Biochemist: What surface of the target does this nanobody cover?

Structural biologist: A patch of helix, strand and loops on an SgcJ/EcaC family oxidoreductase from Alphaproteobacteria. Every structure and binding effect here is a prediction, not a measurement.

Biochemist: Here are the sequences, with the nanobody numbered sequentially.

Target: MRLARYSVPLLLLTAVVFVRSAMAQDLSPDAATRSEIFALVAAEDKAWNSGNAEEFGARVLPNVVFTNIVGMFTVGREPFLRQHRTIFSTIYKGSTNHQTVQHITLLKPDVAIVDTLSVVRGAQHVLPGIQLIDGAIHTRLEQVLVRRKDGWWVASFHNVAVNPVADQPPPTQ

Starting nanobody: QVQLVESGGGLVQVGGSLRLSCVVSGSDFVIYNVGWYRQAPGKRREMVADINFLEEIKYAGSVKGRFTISRDNAKKTSYLQMNNVKPEDTGVYYCRLSSRRTYWGQGTQVTVSS

What touches what?

Structural biologist: The binder's CDR1 and CDR3 meet the target loop holding H125, L127 and P128. CDR2 reaches the target's L127, M72 on a strand, and Q83 and T86 on a helix.

Biochemist: What about swapping E56->F and R100->S in the binder?

Structural biologist: Predicted affinity rises. In CDR2, E56 only grazes the target's M72 and Q83, whereas phenylalanine lies against them, T74 and P79. In CDR3, serine gives up most of arginine's contact with target P128. The added nonpolar contact may help, but the swaps can't be separated. This becomes the current lead.

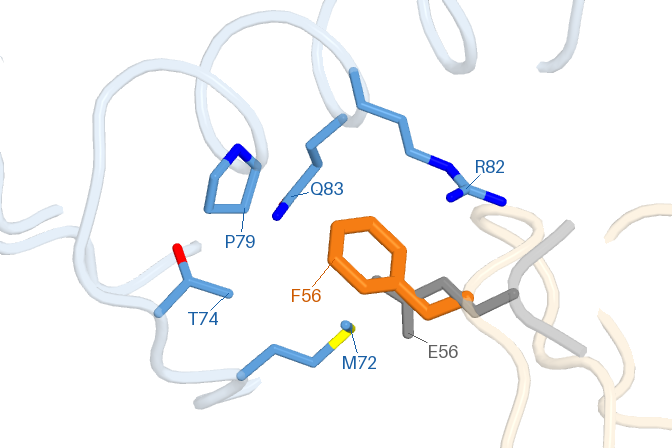
E56->F beside M72, T74, P79 and Q83, with the old side chain gray, the new orange and target residues blue. Throughout, dashed lines are the polar contacts of just the one model drawn; only those that persist from model to model count as bonds in the text.

Biochemist: And F53->Y with L54->P?

Structural biologist: They are predicted to weaken binding greatly, leaving no reliable placement. In the lead's CDR2, F53 touches the target's V70, M72 and L127, while L54 meets M72 and Q83, its backbone hydrogen-bonding to T86. A hydroxyl among greasy residues or proline's constrained backbone could be responsible.

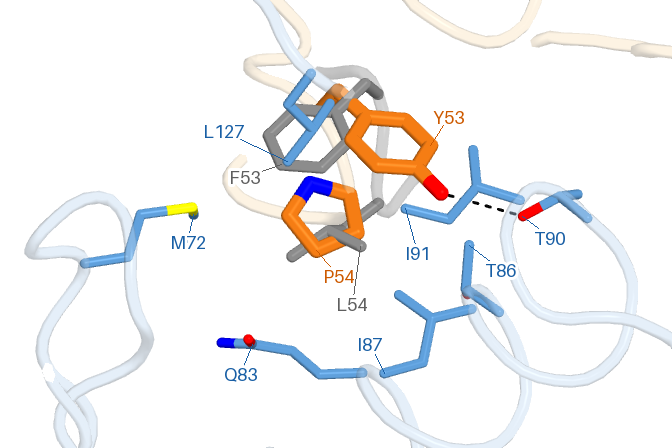
F53->Y and L54->P near target M72, Q83, T86 and L127.

Biochemist: I31->V with E55->D?

Structural biologist: Predicted affinity hardly changes. In CDR1, valine keeps isoleucine's contacts with target H125, L127 and P128. The shorter aspartate only brushes target T86, and the backbone hydrogen bond to R82 disappears. The lead stays.

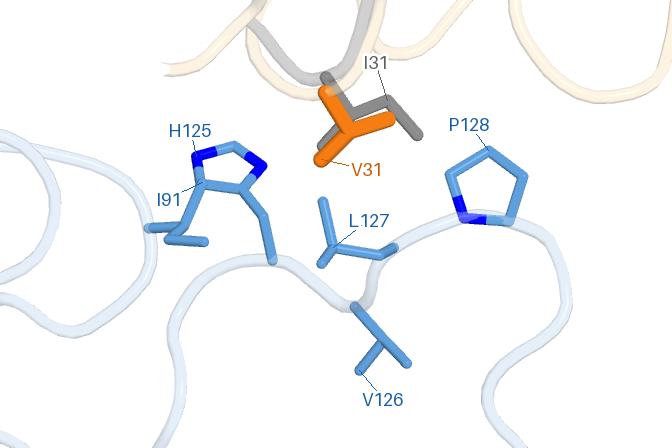
I31->V by target H125, L127 and P128.

Biochemist: F53->H with S100->Y?

Structural biologist: Predicted affinity falls sharply, and the complex can't be modelled with confidence. Histidine may be too polar for the target's V70, M72 and L127, though tyrosine also adds bulk where serine skims P128.

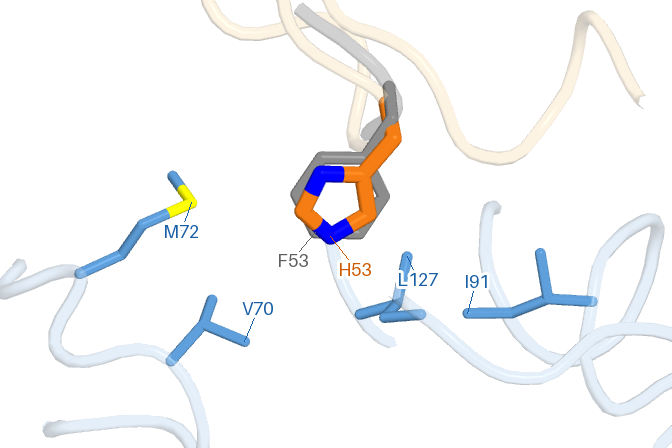
F53->H among target V70, M72, I91 and L127.

Biochemist: What does F53->L do alone?

Structural biologist: It is predicted to be very harmful, with no dependable binding position. Leucine is hydrophobic too, so the target's V70, M72 and L127 probably need the ring's size or flat shape.

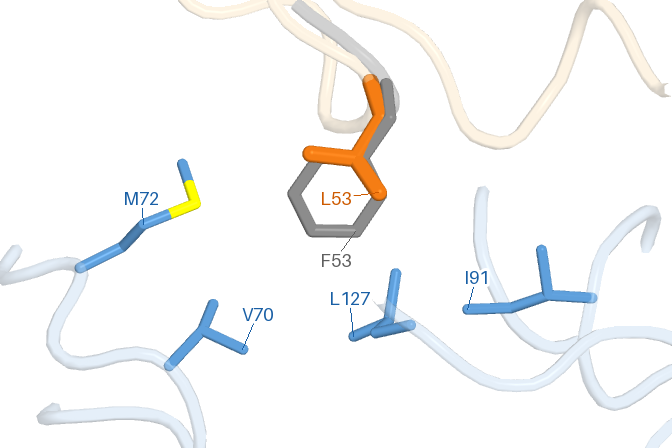
F53->L beside target V70, M72 and L127.

Biochemist: And N52->G in CDR2?

Structural biologist: Predicted affinity decreases steeply. N52 scarcely reaches target M72, and glycine makes no lasting contact. But the binder's F53 loses M72, F56 loses P79, and L54 loses its hydrogen bond to T86. Asparagine may hold the loop in a shape that flexible glycine can't maintain.

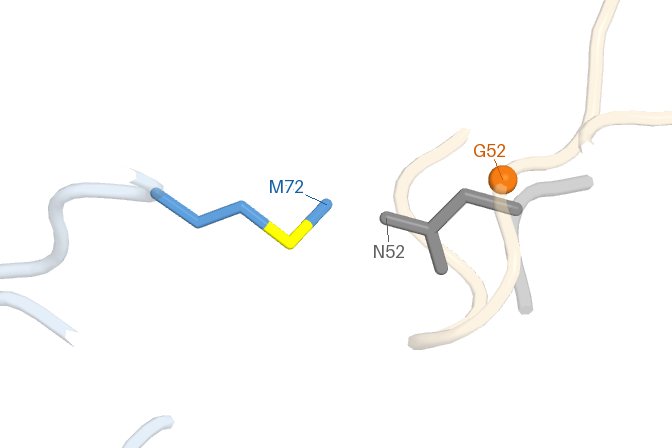
N52->G next to target M72.

Biochemist: F53->L together with S100->A?

Structural biologist: The pair is predicted to diminish binding greatly, and placement is uncertain. Alanine is a small change at the edge of target P128, and losing the F53 ring could suffice, as it does alone.

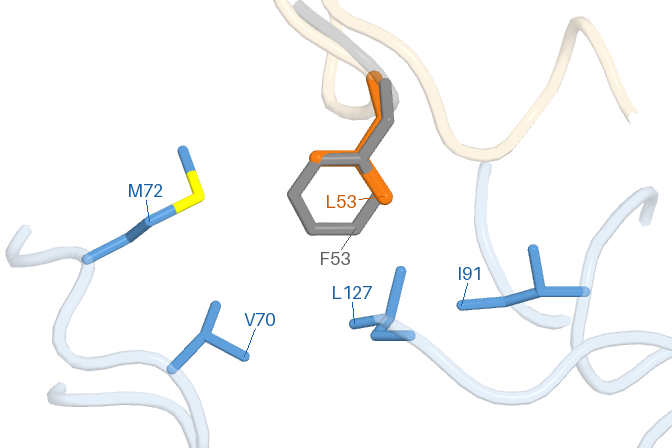
F53->L near target V70, I91 and L127.

Biochemist: L54->F with F56->W?

Structural biologist: Predicted affinity falls a long way, and no convincing complex emerges. L54 and F56 both lie against the target's M72 and Q83, so enlarging both may crowd that spot.

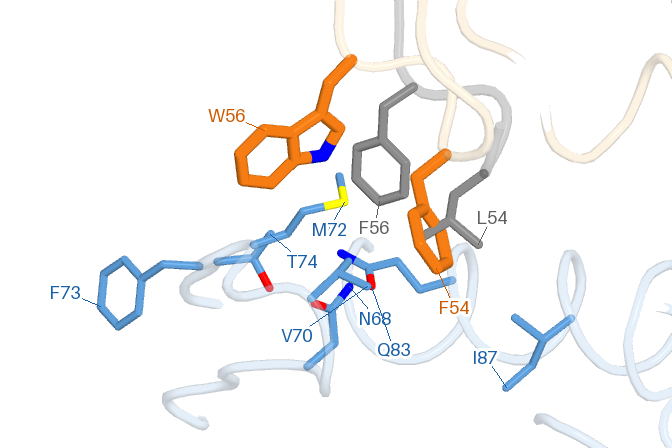
L54->F and F56->W around target M72, T74 and Q83.

Biochemist: D28->R with F53->L?

Structural biologist: They are predicted to be very harmful, with no trustworthy arrangement. In CDR1, D28 hydrogen-bonds to target H125, which reversing the charge might disrupt. Yet F53->L is so damaging alone that arginine's effect is hidden.

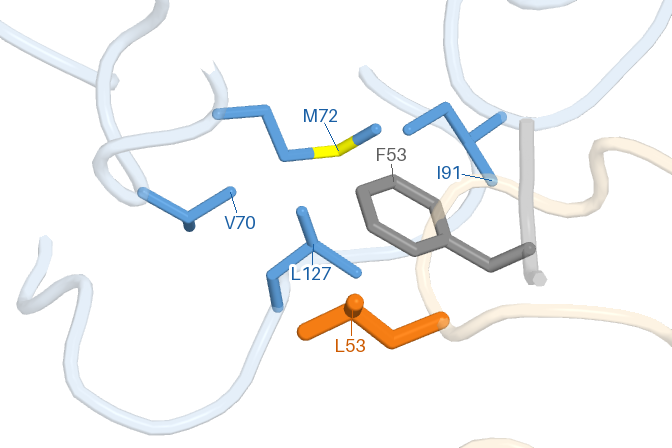
F53->L with target V70, M72, I91 and L127.

Biochemist: How about V30->I with I31->V?

Structural biologist: Predicted affinity increases. Binder position 30 still touches the target's T90, I91 and H125, and position 31 still touches H125, L127 and P128. Elsewhere, S99 gains P128, while F53 loses M72 and F56 loses T74. Moving a methyl group between neighbors may improve the fit, though the contacts don't settle it. Both swaps enter the current lead.

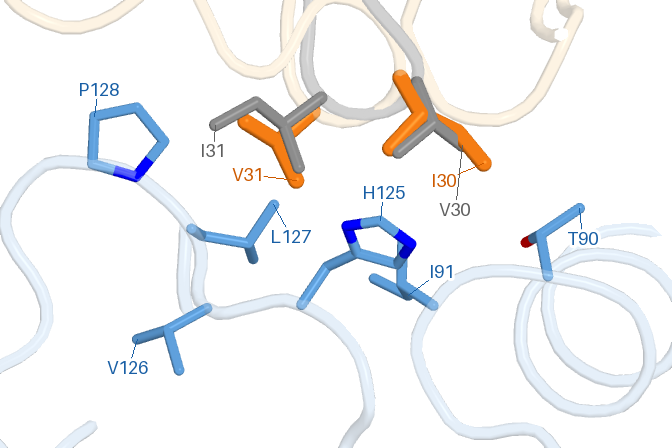
V30->I and I31->V against target T90, I91, H125 and P128.

Biochemist: I30->M with F56->W?

Structural biologist: These are predicted to weaken binding. Methionine keeps isoleucine's partners, but tryptophan trades the target's P79, R82 and Q83 for M72 and T74. Leaving the helix may be the cost, or methionine's flexibility may be.

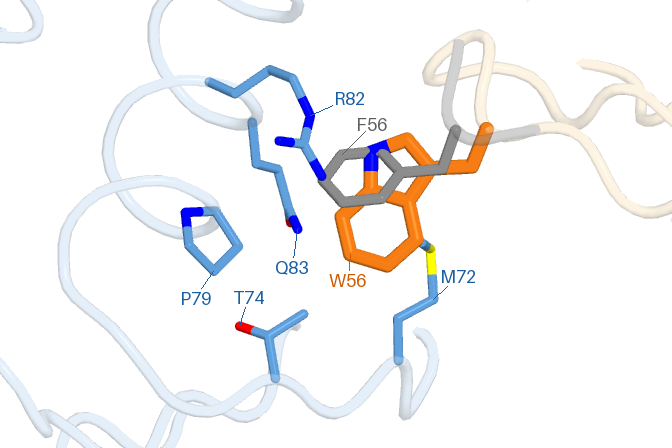
F56->W near target M72, T74, P79 and Q83.

Biochemist: And going back with F56->E?

Structural biologist: That is predicted to be harmless, with no clear gain, so F56 stays. Glutamate gives up the ring's contacts with target P79, R82 and Q83, only grazing M72 and Q83, while binder F53 regains M72. The ring seems dispensable here, which cautions against crediting it for the earlier improvement.

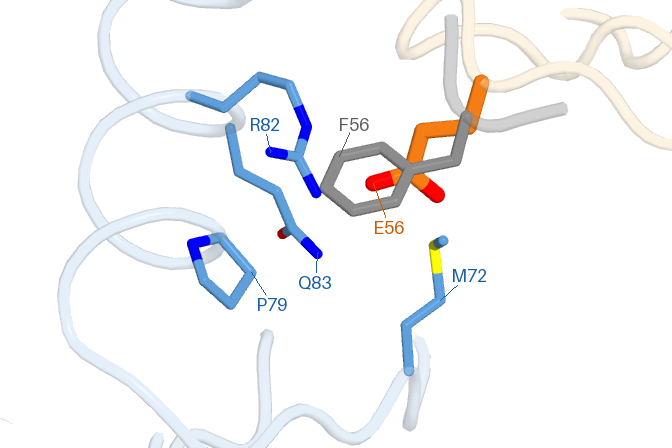
F56->E beside target M72, P79, R82 and Q83.

Biochemist: I30->L with V31->F?

Structural biologist: Predicted affinity decreases drastically, and the nanobody has no reliable position. Both swaps remove beta-branched side chains beside target H125. Phenylalanine may be too large against L127 and P128, or leucine the wrong shape for T90 and I91.

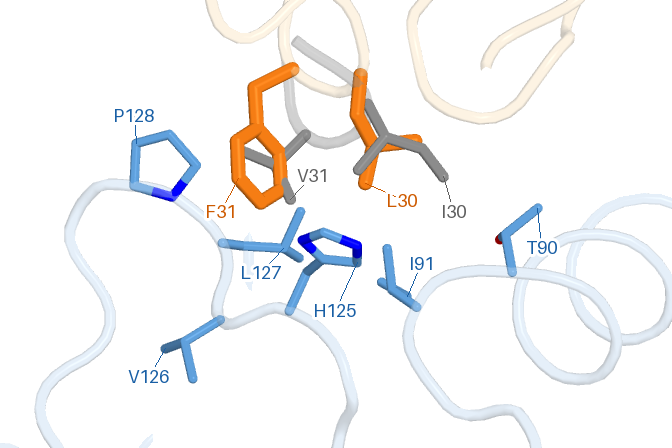
I30->L and V31->F by target I91, H125, L127 and P128.

Biochemist: L54->D with S99->V?

Structural biologist: They are predicted to diminish binding severely. Aspartate adds a hydrogen bond to target Q83 and touches T86, and valine in CDR3 reaches V70 as well as P128. However, binder F53 shifts from V70 and I91 to M72 and Q83, and F56 loses P79. Displacing F53, or partly burying a charge, may outweigh the new contacts.

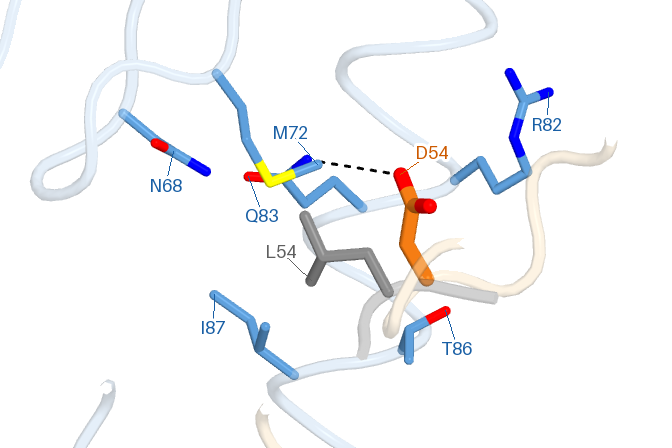
L54->D near target M72, Q83 and T86.

Biochemist: S99->F by itself?

Structural biologist: Predicted affinity stays about level. Serine touches target P128, and phenylalanine adds V70 and L127. The contacts don't explain why that brings no benefit, and S99 stays.

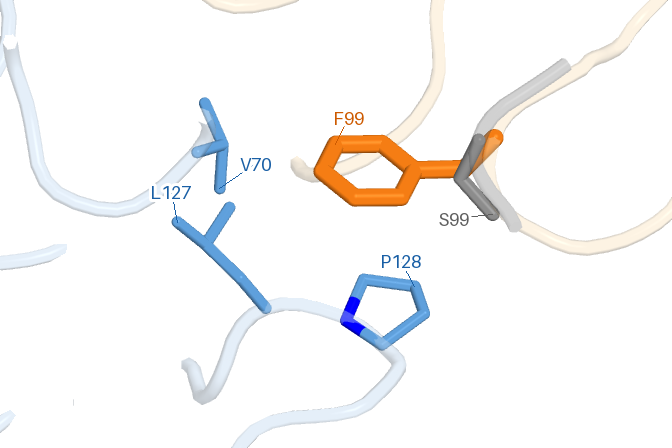
S99->F beside target V70, L127 and P128.

Biochemist: And S100->I?

Structural biologist: It is predicted to boost binding. Serine only skims target P128, while isoleucine rests against both P128 and G129. Proline and glycine offer a surface that plausibly suits a nonpolar side chain. This variant is now the current lead.

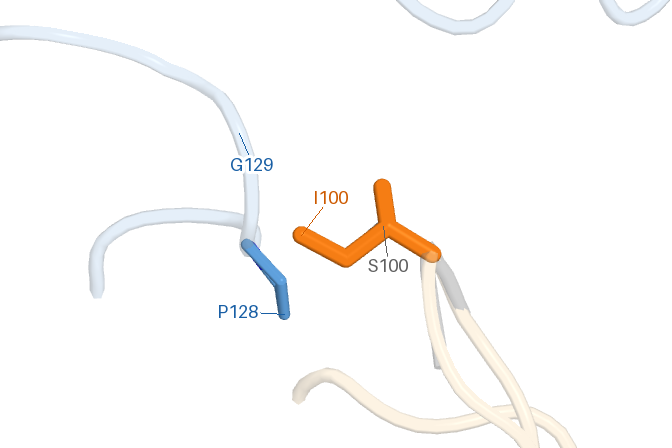
S100->I against target P128 and G129.

Biochemist: F53->L with F56->Y?

Structural biologist: Predicted affinity falls steeply, without a credible complex. In this lead, F53 sits against the target's V70, I91 and L127, and losing its ring probably suffices. That obscures how tyrosine suits F56's partners, M72, P79, R82 and Q83.

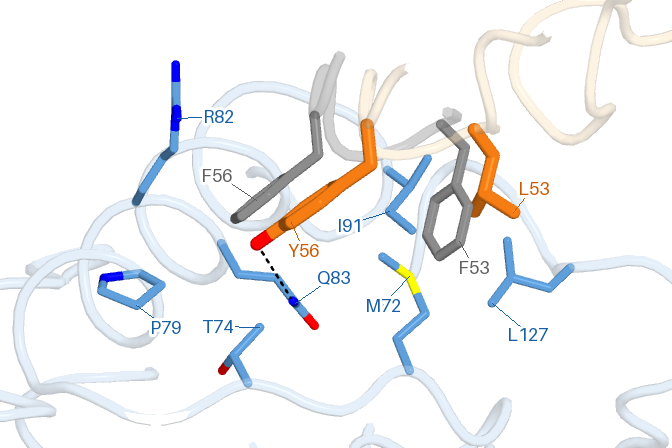
F53->L and F56->Y near target M72, P79, Q83, I91 and L127.

Biochemist: I30->V with F56->L?

Structural biologist: They are predicted to weaken binding greatly. Valine keeps target I91 and H125 but loses T90, while leucine keeps only R82 of the ring's partners. Since glutamate is tolerated at binder position 56, shortening I30 is a suspect, but neither swap is isolated.

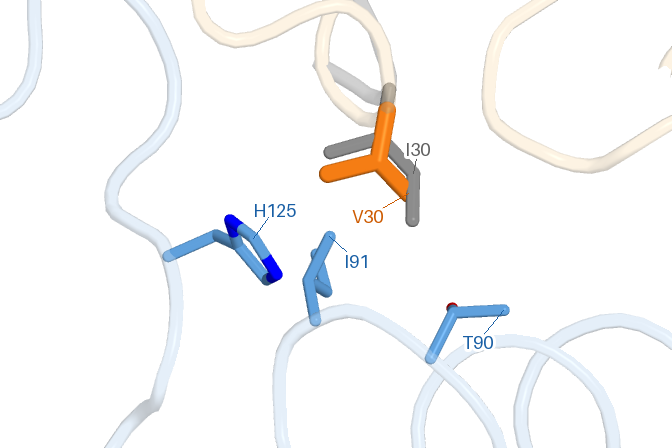
I30->V by target T90, I91 and H125.

Biochemist: Which design comes out best overall?

Structural biologist: The lead carrying V30->I, I31->V, E56->F and R100->I, the last by way of serine. Its predicted affinity is far above the starting nanobody's, and its interface is modelled confidently.

Final nanobody: QVQLVESGGGLVQVGGSLRLSCVVSGSDFIVYNVGWYRQAPGKRREMVADINFLEFIKYAGSVKGRFTISRDNAKKTSYLQMNNVKPEDTGVYYCRLSSIRTYWGQGTQVTVSS

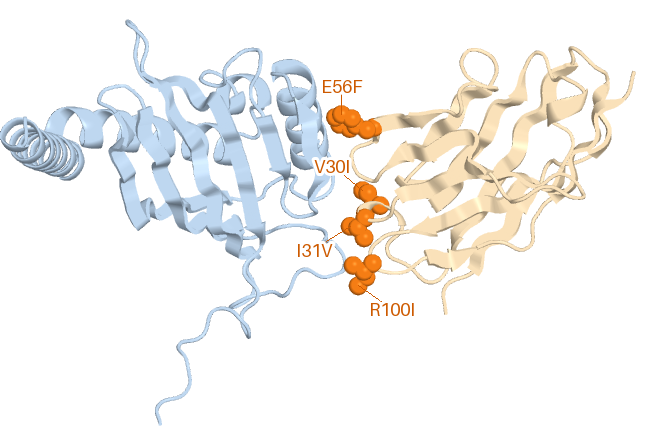
The final complex, with the target pale blue, the binder pale orange and side chains that differ from the start as orange spheres.

Biochemist: So what does this target want from a binder?

Structural biologist: The predictions favor fitted hydrophobic side chains. Keep phenylalanine at binder position 53, against the target's V70, I91 and L127, since every variant replacing it fares far worse. Keep N52, apparently for loop shape, and L54 against M72 and Q83.

In CDR1, they favor the beta-branched pair I30 and V31, spanning the target's T90, I91, H125, L127 and P128. D28 hydrogen-bonds to H125, though its value is never isolated. In CDR3, isoleucine at 100 is favored over serine for covering P128 and G129. Position 56 accepts phenylalanine or glutamate, and 99 serine or phenylalanine.

The predictions argue against leucine at 53 and glycine at 52. On evidence from paired swaps only, they also disfavor polar rings at 53, proline, aspartate or phenylalanine at 54, a bulky ring at 31 and tryptophan at 56.